# Designing a minibinder against an Activator of Hsp90 ATPase 1 family protein from Streptococcus ferus

Target sequence: MKINIASKDQFYNLSIQYEVDENVDEVWQLIATNSGFAKWFPELKIEDRADQKVLVFEMADFREEMTVRSYSPQRQIAYDWAGATITFTIEEIARGSQLVFEERIPKHFGNEFSTPSKDMAGWLVQNECLSHLLNGEKLPEVKKLQQKWESYVQSHIGDGN

Starting binder: MRRRVRLRVLFAELLNDEDGPDAIYRLYLEVRDEDGEIFYKTVEKKGFFRFEYIFGRELEYNE

Backbone model:
Amino acid sequence: MKINIASKDQFYNLSIQYEVDENVDEVWQLIATNSGFAKWFPELKIEDRADQKVLVFEMADFREEMTVRSYSPQRQIAYDWAGATITFTIEEIARGSQLVFEERIPKHFGNEFSTPSKDMAGWLVQNECLSHLLNGEKLPEVKKLQQKWESYVQSHIGDGN
Amino acid sequence: MRRRVRLRVLFAELLNDEDGPDAIYRLYLEVRDEDGEIFYKTVEKKGFFRFEYIFGRELEYNE
């Protein structure tokens, strides 16, 4: 994965770029449909409303709805993420697909229990899981992966404890 | 019936021998509502042990 973290104004911007063997249709099915979400981010689903799509986070009796900002099959999905914005962009390449993930996250994101570095690290974990799934590889041990990526992000932005 | 809450995971227990999207966790939660009332819940969730994105948001609580 090619990783870039930038700081501009009141936001950090995380960019993660990688190539997979699967074609754009298969990538889209995994990252932007409900059957796909079940495989890598089971708390999430997309629901249709009258004039828009919403992303729903649901865990037991706890729920949040977020606006889907872009839904262009095989090309791009984007949505709100608790004050941040998430974007996946897919491009066809000679052998498979290229994924570009972006998170634009406020420096004030979170509360006493969470930080921008924890959220960005979580998306690094999720994209590593996506890379493994899209290459037919065994999922990594995500708890150790979260600790690794938190340290990495904190070394770049300095928002530790 | 819907309240806006923030969560803290006090303890998480893995209930099956999985560590990916099929993992099942029992979570012991401290729940704080917008009025400052604190209560405790035990819940089960499927999926990764990653709860930091939960803490960065206010959620709707449906009893």

All structures and binding outcomes described here were computed, not measured.

## Round 1: F48I + R50N

Introduced together, F48I + R50N improved the predicted affinity, and this variant became the current lead. I48 stayed against the target's W40 but exchanged C129 for L139 and V142. N50 kept the hydrogen bond to target Q126, gave up G122 and met V142. Nearby, binder Y53 lost its steady contacts. Neither swap could be credited alone.

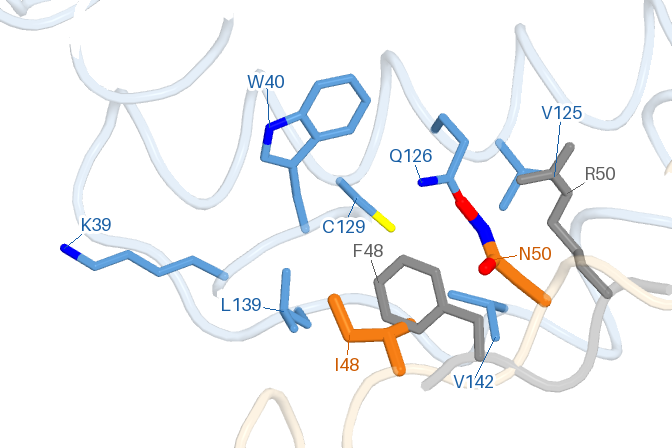
F48I + R50N near target W40, Q126, L139 and V142, with old side chains gray, new ones orange and target residues blue. The close-ups each come from a single predicted structure, whose polar contacts are dashed; only those that persist from model to model count as bonds in the text.

## Round 2: I54V

Bearing I54V, the binder was predicted to bind with about unchanged strength, and the swap was not kept. In the current lead, this loop isoleucine had no steady partner, whereas valine rested against target F57. The added contact brought no evident benefit.

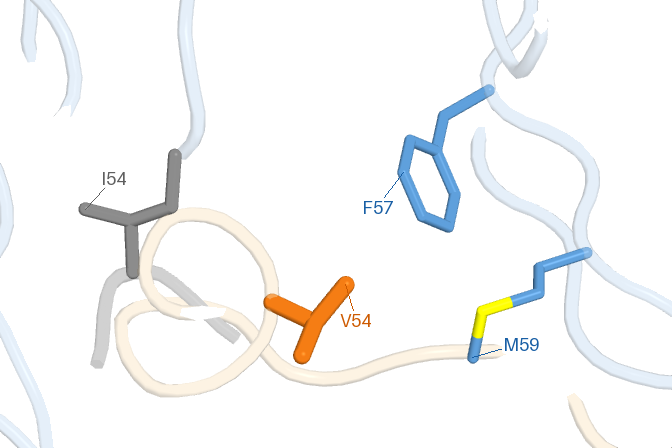
I54V beside target F57 and M59, with the old binder overlaid on the new pose.

## Round 3: V31Q

V31Q was likely a far looser binder than the current lead and was dropped. Both side chains, on the binder's second strand, touched target F62. Glutamine probably placed a polar amide where the aromatic ring was better served by hydrocarbon.

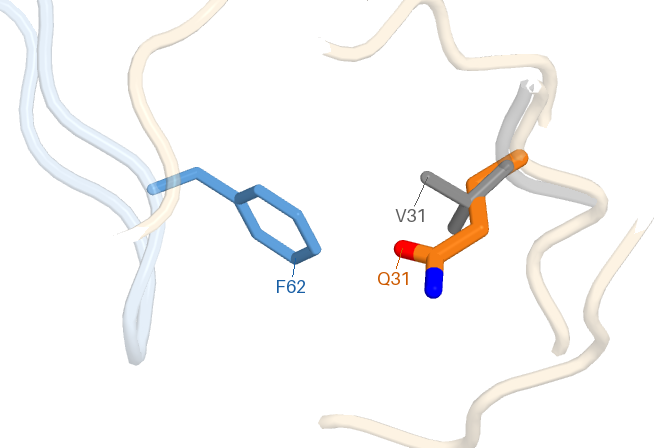
V31Q beside target F62.

## Round 4: R32S + Y53N

R32S + Y53N compromised the predicted affinity and was discarded. Serine lost R32's salt bridge to target E112 and only grazed F113. Unlike the tyrosine, N53 settled against target W81, G122 and W123, and hydrogen-bonded to the D119 backbone. The lost charge pair or the partial burial of an amide could each have been responsible.

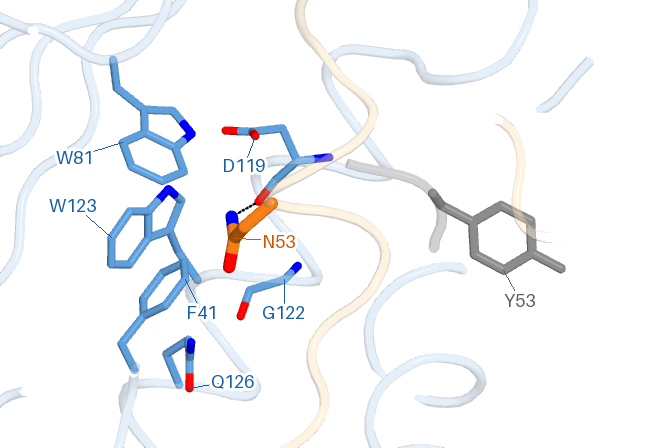
Y53N among target W81, D119, G122 and W123, with the old binder overlaid on the new pose.

## Round 5: V43I

With V43I, the binder was expected to hold the target about as strongly, so valine stayed. On the third strand, isoleucine retained the contact with target A60 and also reached M59, while binder L27 lost M59. One hydrophobic contact may simply have replaced another.

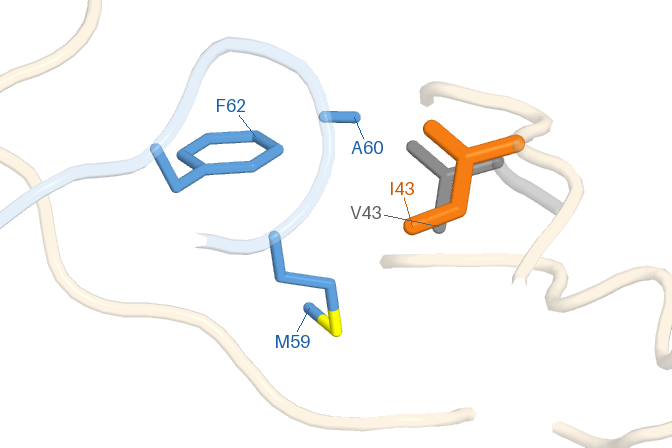
V43I near target M59, A60 and F62.

## Round 6: L7D

L7D was likely far looser than the current lead and was rejected. The first-strand leucine had lain against target F62; with aspartate, no reliable binding arrangement emerged. Burying a carboxylate against a phenyl ring strips away its water without supplying a partner, a plausible cause.

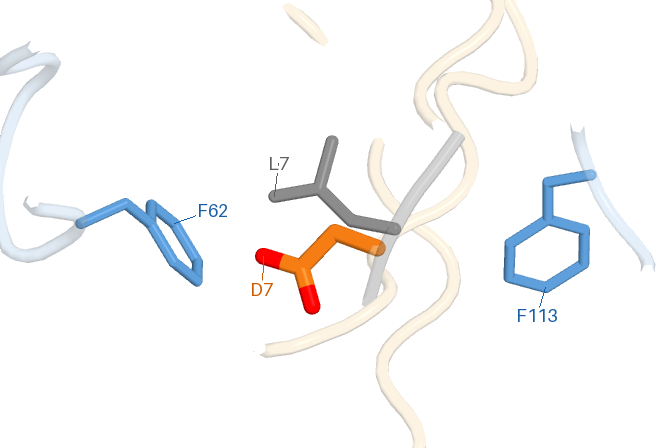
L7D near target F62 and F113, with the variant overlaid on the earlier pose.

## Round 7: V31E

Introducing V31E severely compromised the predicted affinity, and valine was retained. Where valine had met target F62, glutamate left the complex without a dependable model. Together with V31Q, this suggested that the site resisted polar side chains, charged or not.

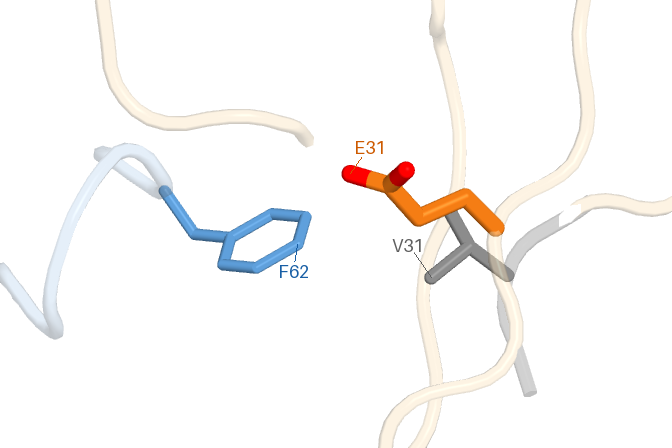
V31E beside target F62, with the variant overlaid on the earlier pose.

## Round 8: R6V + R57K

Bearing R6V + R57K, the binder was predicted to bind less strongly, and the pair was dropped. On the first strand, valine kept target F113 but lost N111 and the salt bridge to E112. On the fourth, lysine preserved the salt bridge to target E64 while trading W81 and A82 for F57. Either change could have contributed.

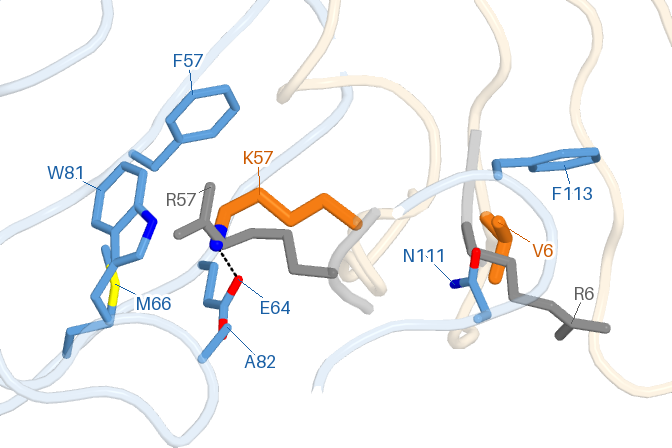
R6V + R57K near target F57, E64, W81, N111 and F113.

## Round 9: F49I

F49I was likely on par with the current lead and was not adopted. The loop phenylalanine had only brushed target V142 and K143, and isoleucine only brushed V142. This peripheral position apparently had no need of a ring.

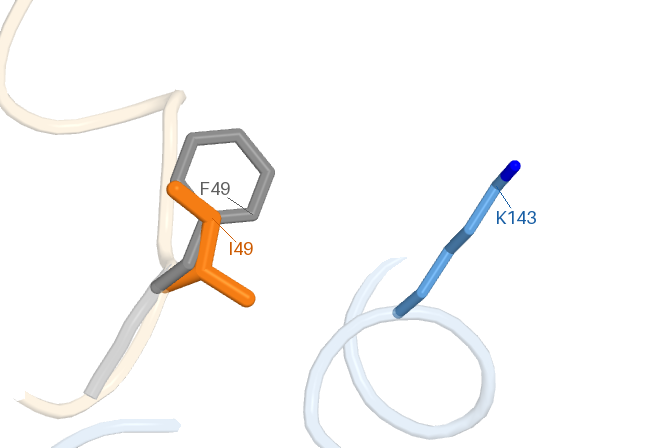
F49I near target K143.

## Round 10: R6Q

R6Q lowered the predicted affinity, so arginine stayed. Glutamine lost the salt bridge to target E112 and the contact with F113, keeping only a glancing touch on N111. A polar side chain seemed insufficient without arginine's reach and charge.

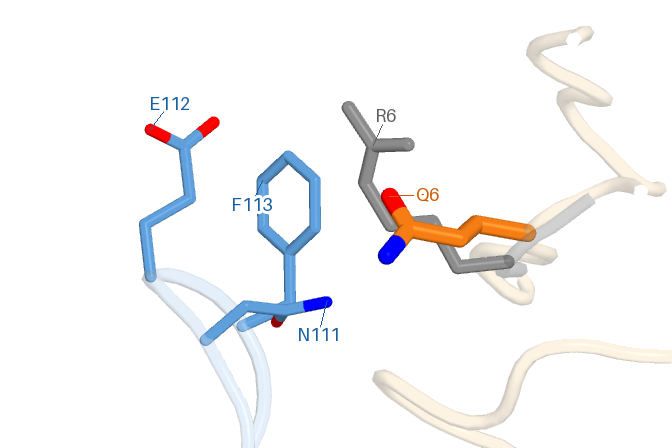
R6Q near target N111, E112 and F113.

## Round 11: K45H + Y53M

Carrying K45H + Y53M, the binder had about the same predicted strength, and the current lead stood. Histidine lay against target P42 and E43 but lacked lysine's salt bridge to E43. Methionine nestled among target F41, W81, G122 and W123, where tyrosine had made no lasting contact. A loss and a gain may have cancelled.

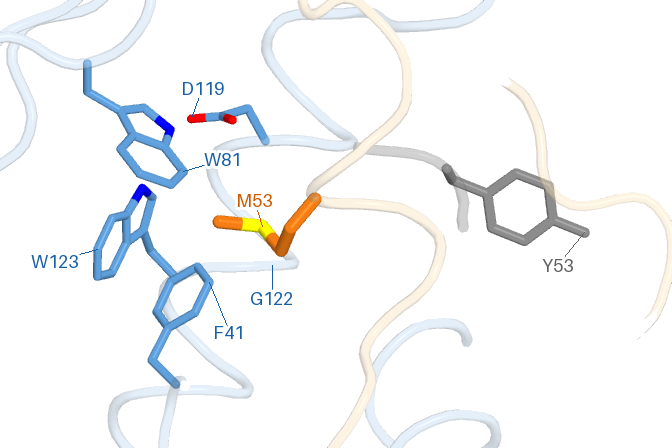
Y53M among target F41, W81, G122 and W123, with the old binder overlaid on the new pose.

## Round 12: Y61H

Y61H was likely looser than the current lead and was set aside. Both rings, on the fourth strand, contacted target D61 and F62, so the contacts offered no clear explanation. The smaller, more polar imidazole may have covered F62 less well.

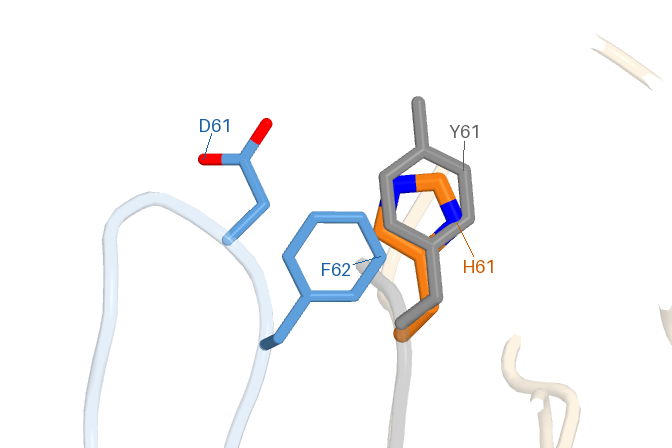
Y61H beside target D61 and F62.

## Round 13: V43F + K46R

Introduced together, V43F + K46R reduced the predicted affinity and were not kept. Phenylalanine reached target M59 and A60, as isoleucine had, while position 46 skimmed target P42 with either side chain. Binder N50 also lost target V142. The ring may have been too bulky, though it was never tested alone.

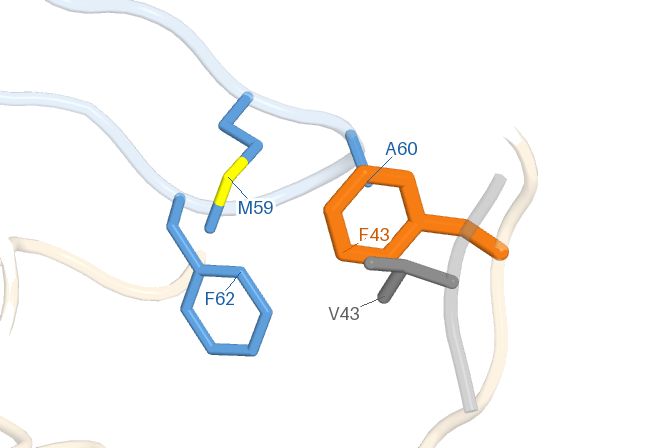
V43F near target M59, A60 and F62.

## Round 14: K45R + G56Q

Bearing K45R + G56Q, the binder was predicted to bind about equally well, and neither swap was carried forward. Arginine maintained the salt bridge to target E43, consistent with either basic residue serving there. Glutamine leaned on target S114, which glycine had scarcely reached, to no apparent advantage.

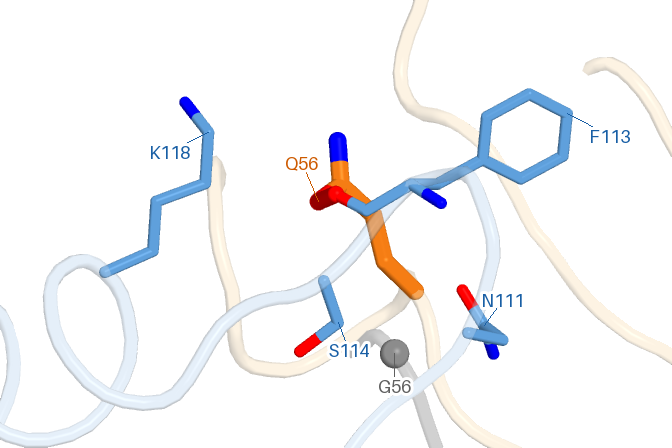
G56Q near target N111, F113, S114 and K118.

## Round 15: Y53M

Y53M alone was likely tighter than the current lead and replaced it. Methionine again occupied the site formed by target F41, W81, G122 and W123, and binder N50 gained a hydrogen bond to target Q146. A flexible, nonpolar chain probably fitted this aromatic recess better than the rigid tyrosine. In hindsight, K45H appeared to have offset the gain in round 11.

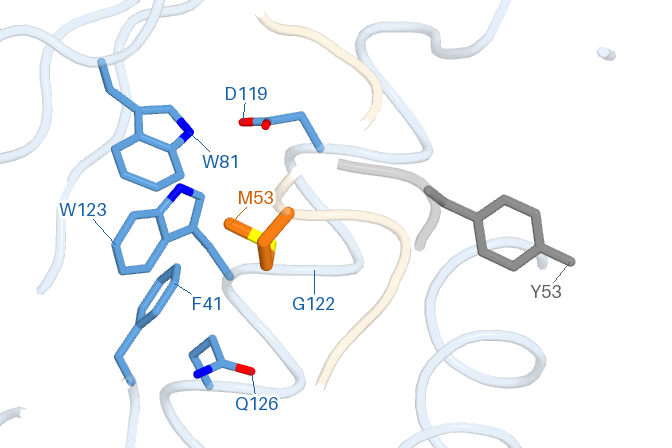
Y53M among target F41, W81, G122 and W123, with the old binder overlaid on the new pose.

## Round 16: R6Y

R6Y sharply reduced the predicted affinity and was rejected. Tyrosine made only marginal contact with target N111 and could not replace the salt bridge to E112. Every variant lacking R6 had lost that bridge and fared worse, although the contacts did not explain tyrosine's larger penalty.

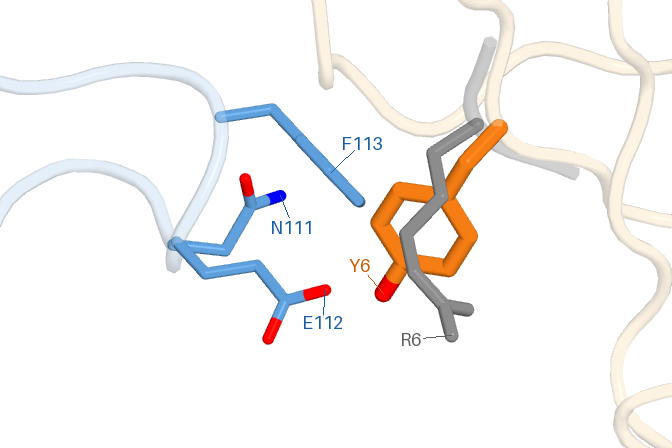
R6Y near target N111, E112 and F113.

## Round 17: L59V

Bearing L59V, the binder was predicted to bind more strongly and became the current lead. Valine kept leucine's contacts with target F57 and F62 and added E64. Binder G56 gained a backbone hydrogen bond to target N111, while binder R32 lost its salt bridge to E112. Valine, being shorter and well suited to strands, may have seated the fourth strand better.

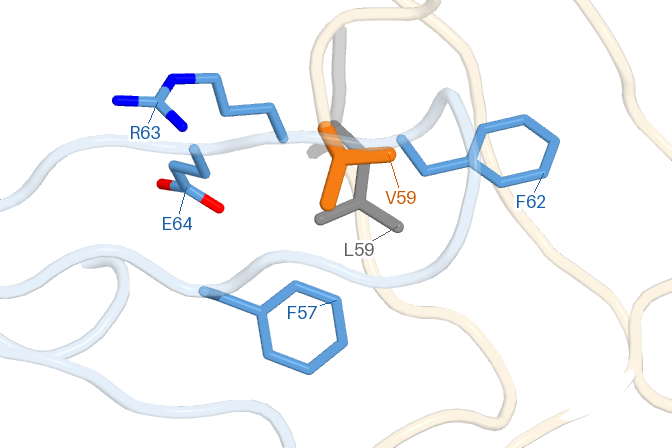
L59V among target F57, F62, R63 and E64.

## Round 18: K45I

K45I was likely far looser than the current lead and was discarded. Isoleucine lost the salt bridge to target E43 and hardly reached E43 or M59. With arginine tolerated and histidine apparently costly, the simplest inference was that this third-strand position needed a positive charge.

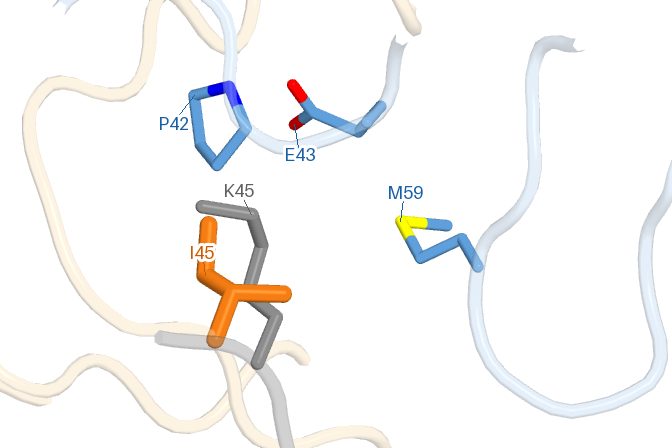
K45I near target P42, E43 and M59.

## Round 19: K41I

Introducing K41I greatly weakened the predicted affinity, so lysine remained. Isoleucine preserved the third strand's contact with target F62 but lost the salt bridge to D61. Lysine probably did double duty, offering its hydrocarbon stem to the ring and its charged tip to the acid.

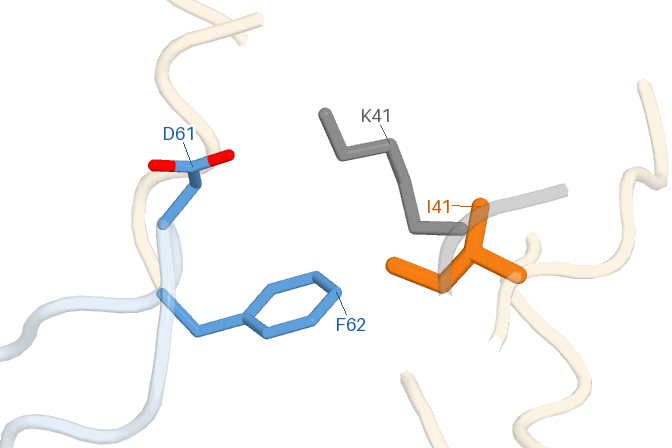
K41I beside target D61 and F62.

## The final design

The best design carried F48I + R50N + Y53M + L59V. It was predicted to bind far better than the starting binder, with a confidently modelled interface.

Final binder: MRRRVRLRVLFAELLNDEDGPDAIYRLYLEVRDEDGEIFYKTVEKKGIFNFEMIFGREVEYNE

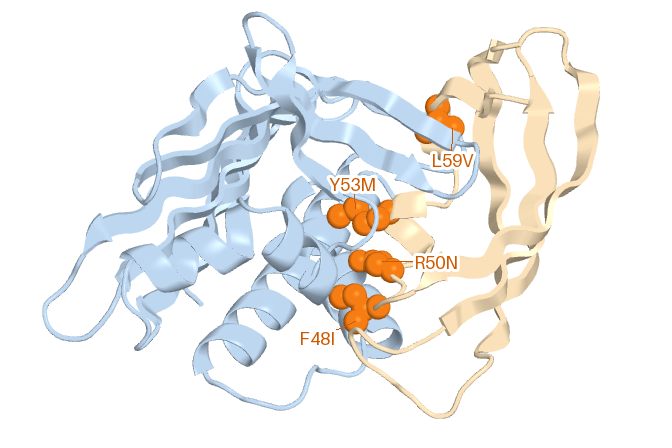
The final complex, with the target pale blue, the binder pale orange and side chains that differ from the start as orange spheres.

## What the target wants from a binder

The predictions favored a hydrophobic cradle for target F62, built from binder V5, L7, L29, V31, V59 and Y61. Polar or acidic swaps at 7 and 31 were heavily penalized, tyrosine outperformed histidine at 61, and valine outperformed leucine at 59. Alongside, the backbones of binder E60 and N62 paired with those of target R63 and D61.

Around this core, the models favored long, basic side chains facing the target's acids: binder R6 for E112, K41 for D61, and lysine or arginine at 45 for E43. Uncharged replacements at these positions appeared best avoided, even those that preserved some packing.

In the binder's loop, the predictions preferred a flexible, nonpolar methionine at 53 for the recess by target F41 and W123. I48 against target W40 and N50 bonded to target Q126 were favored as a pair. Conservative hydrophobic swaps at 43, 49 and 54 mattered little, though a bulky ring at 43 was suspect. Matching each patch's chemistry appeared to count for more than simply adding contacts.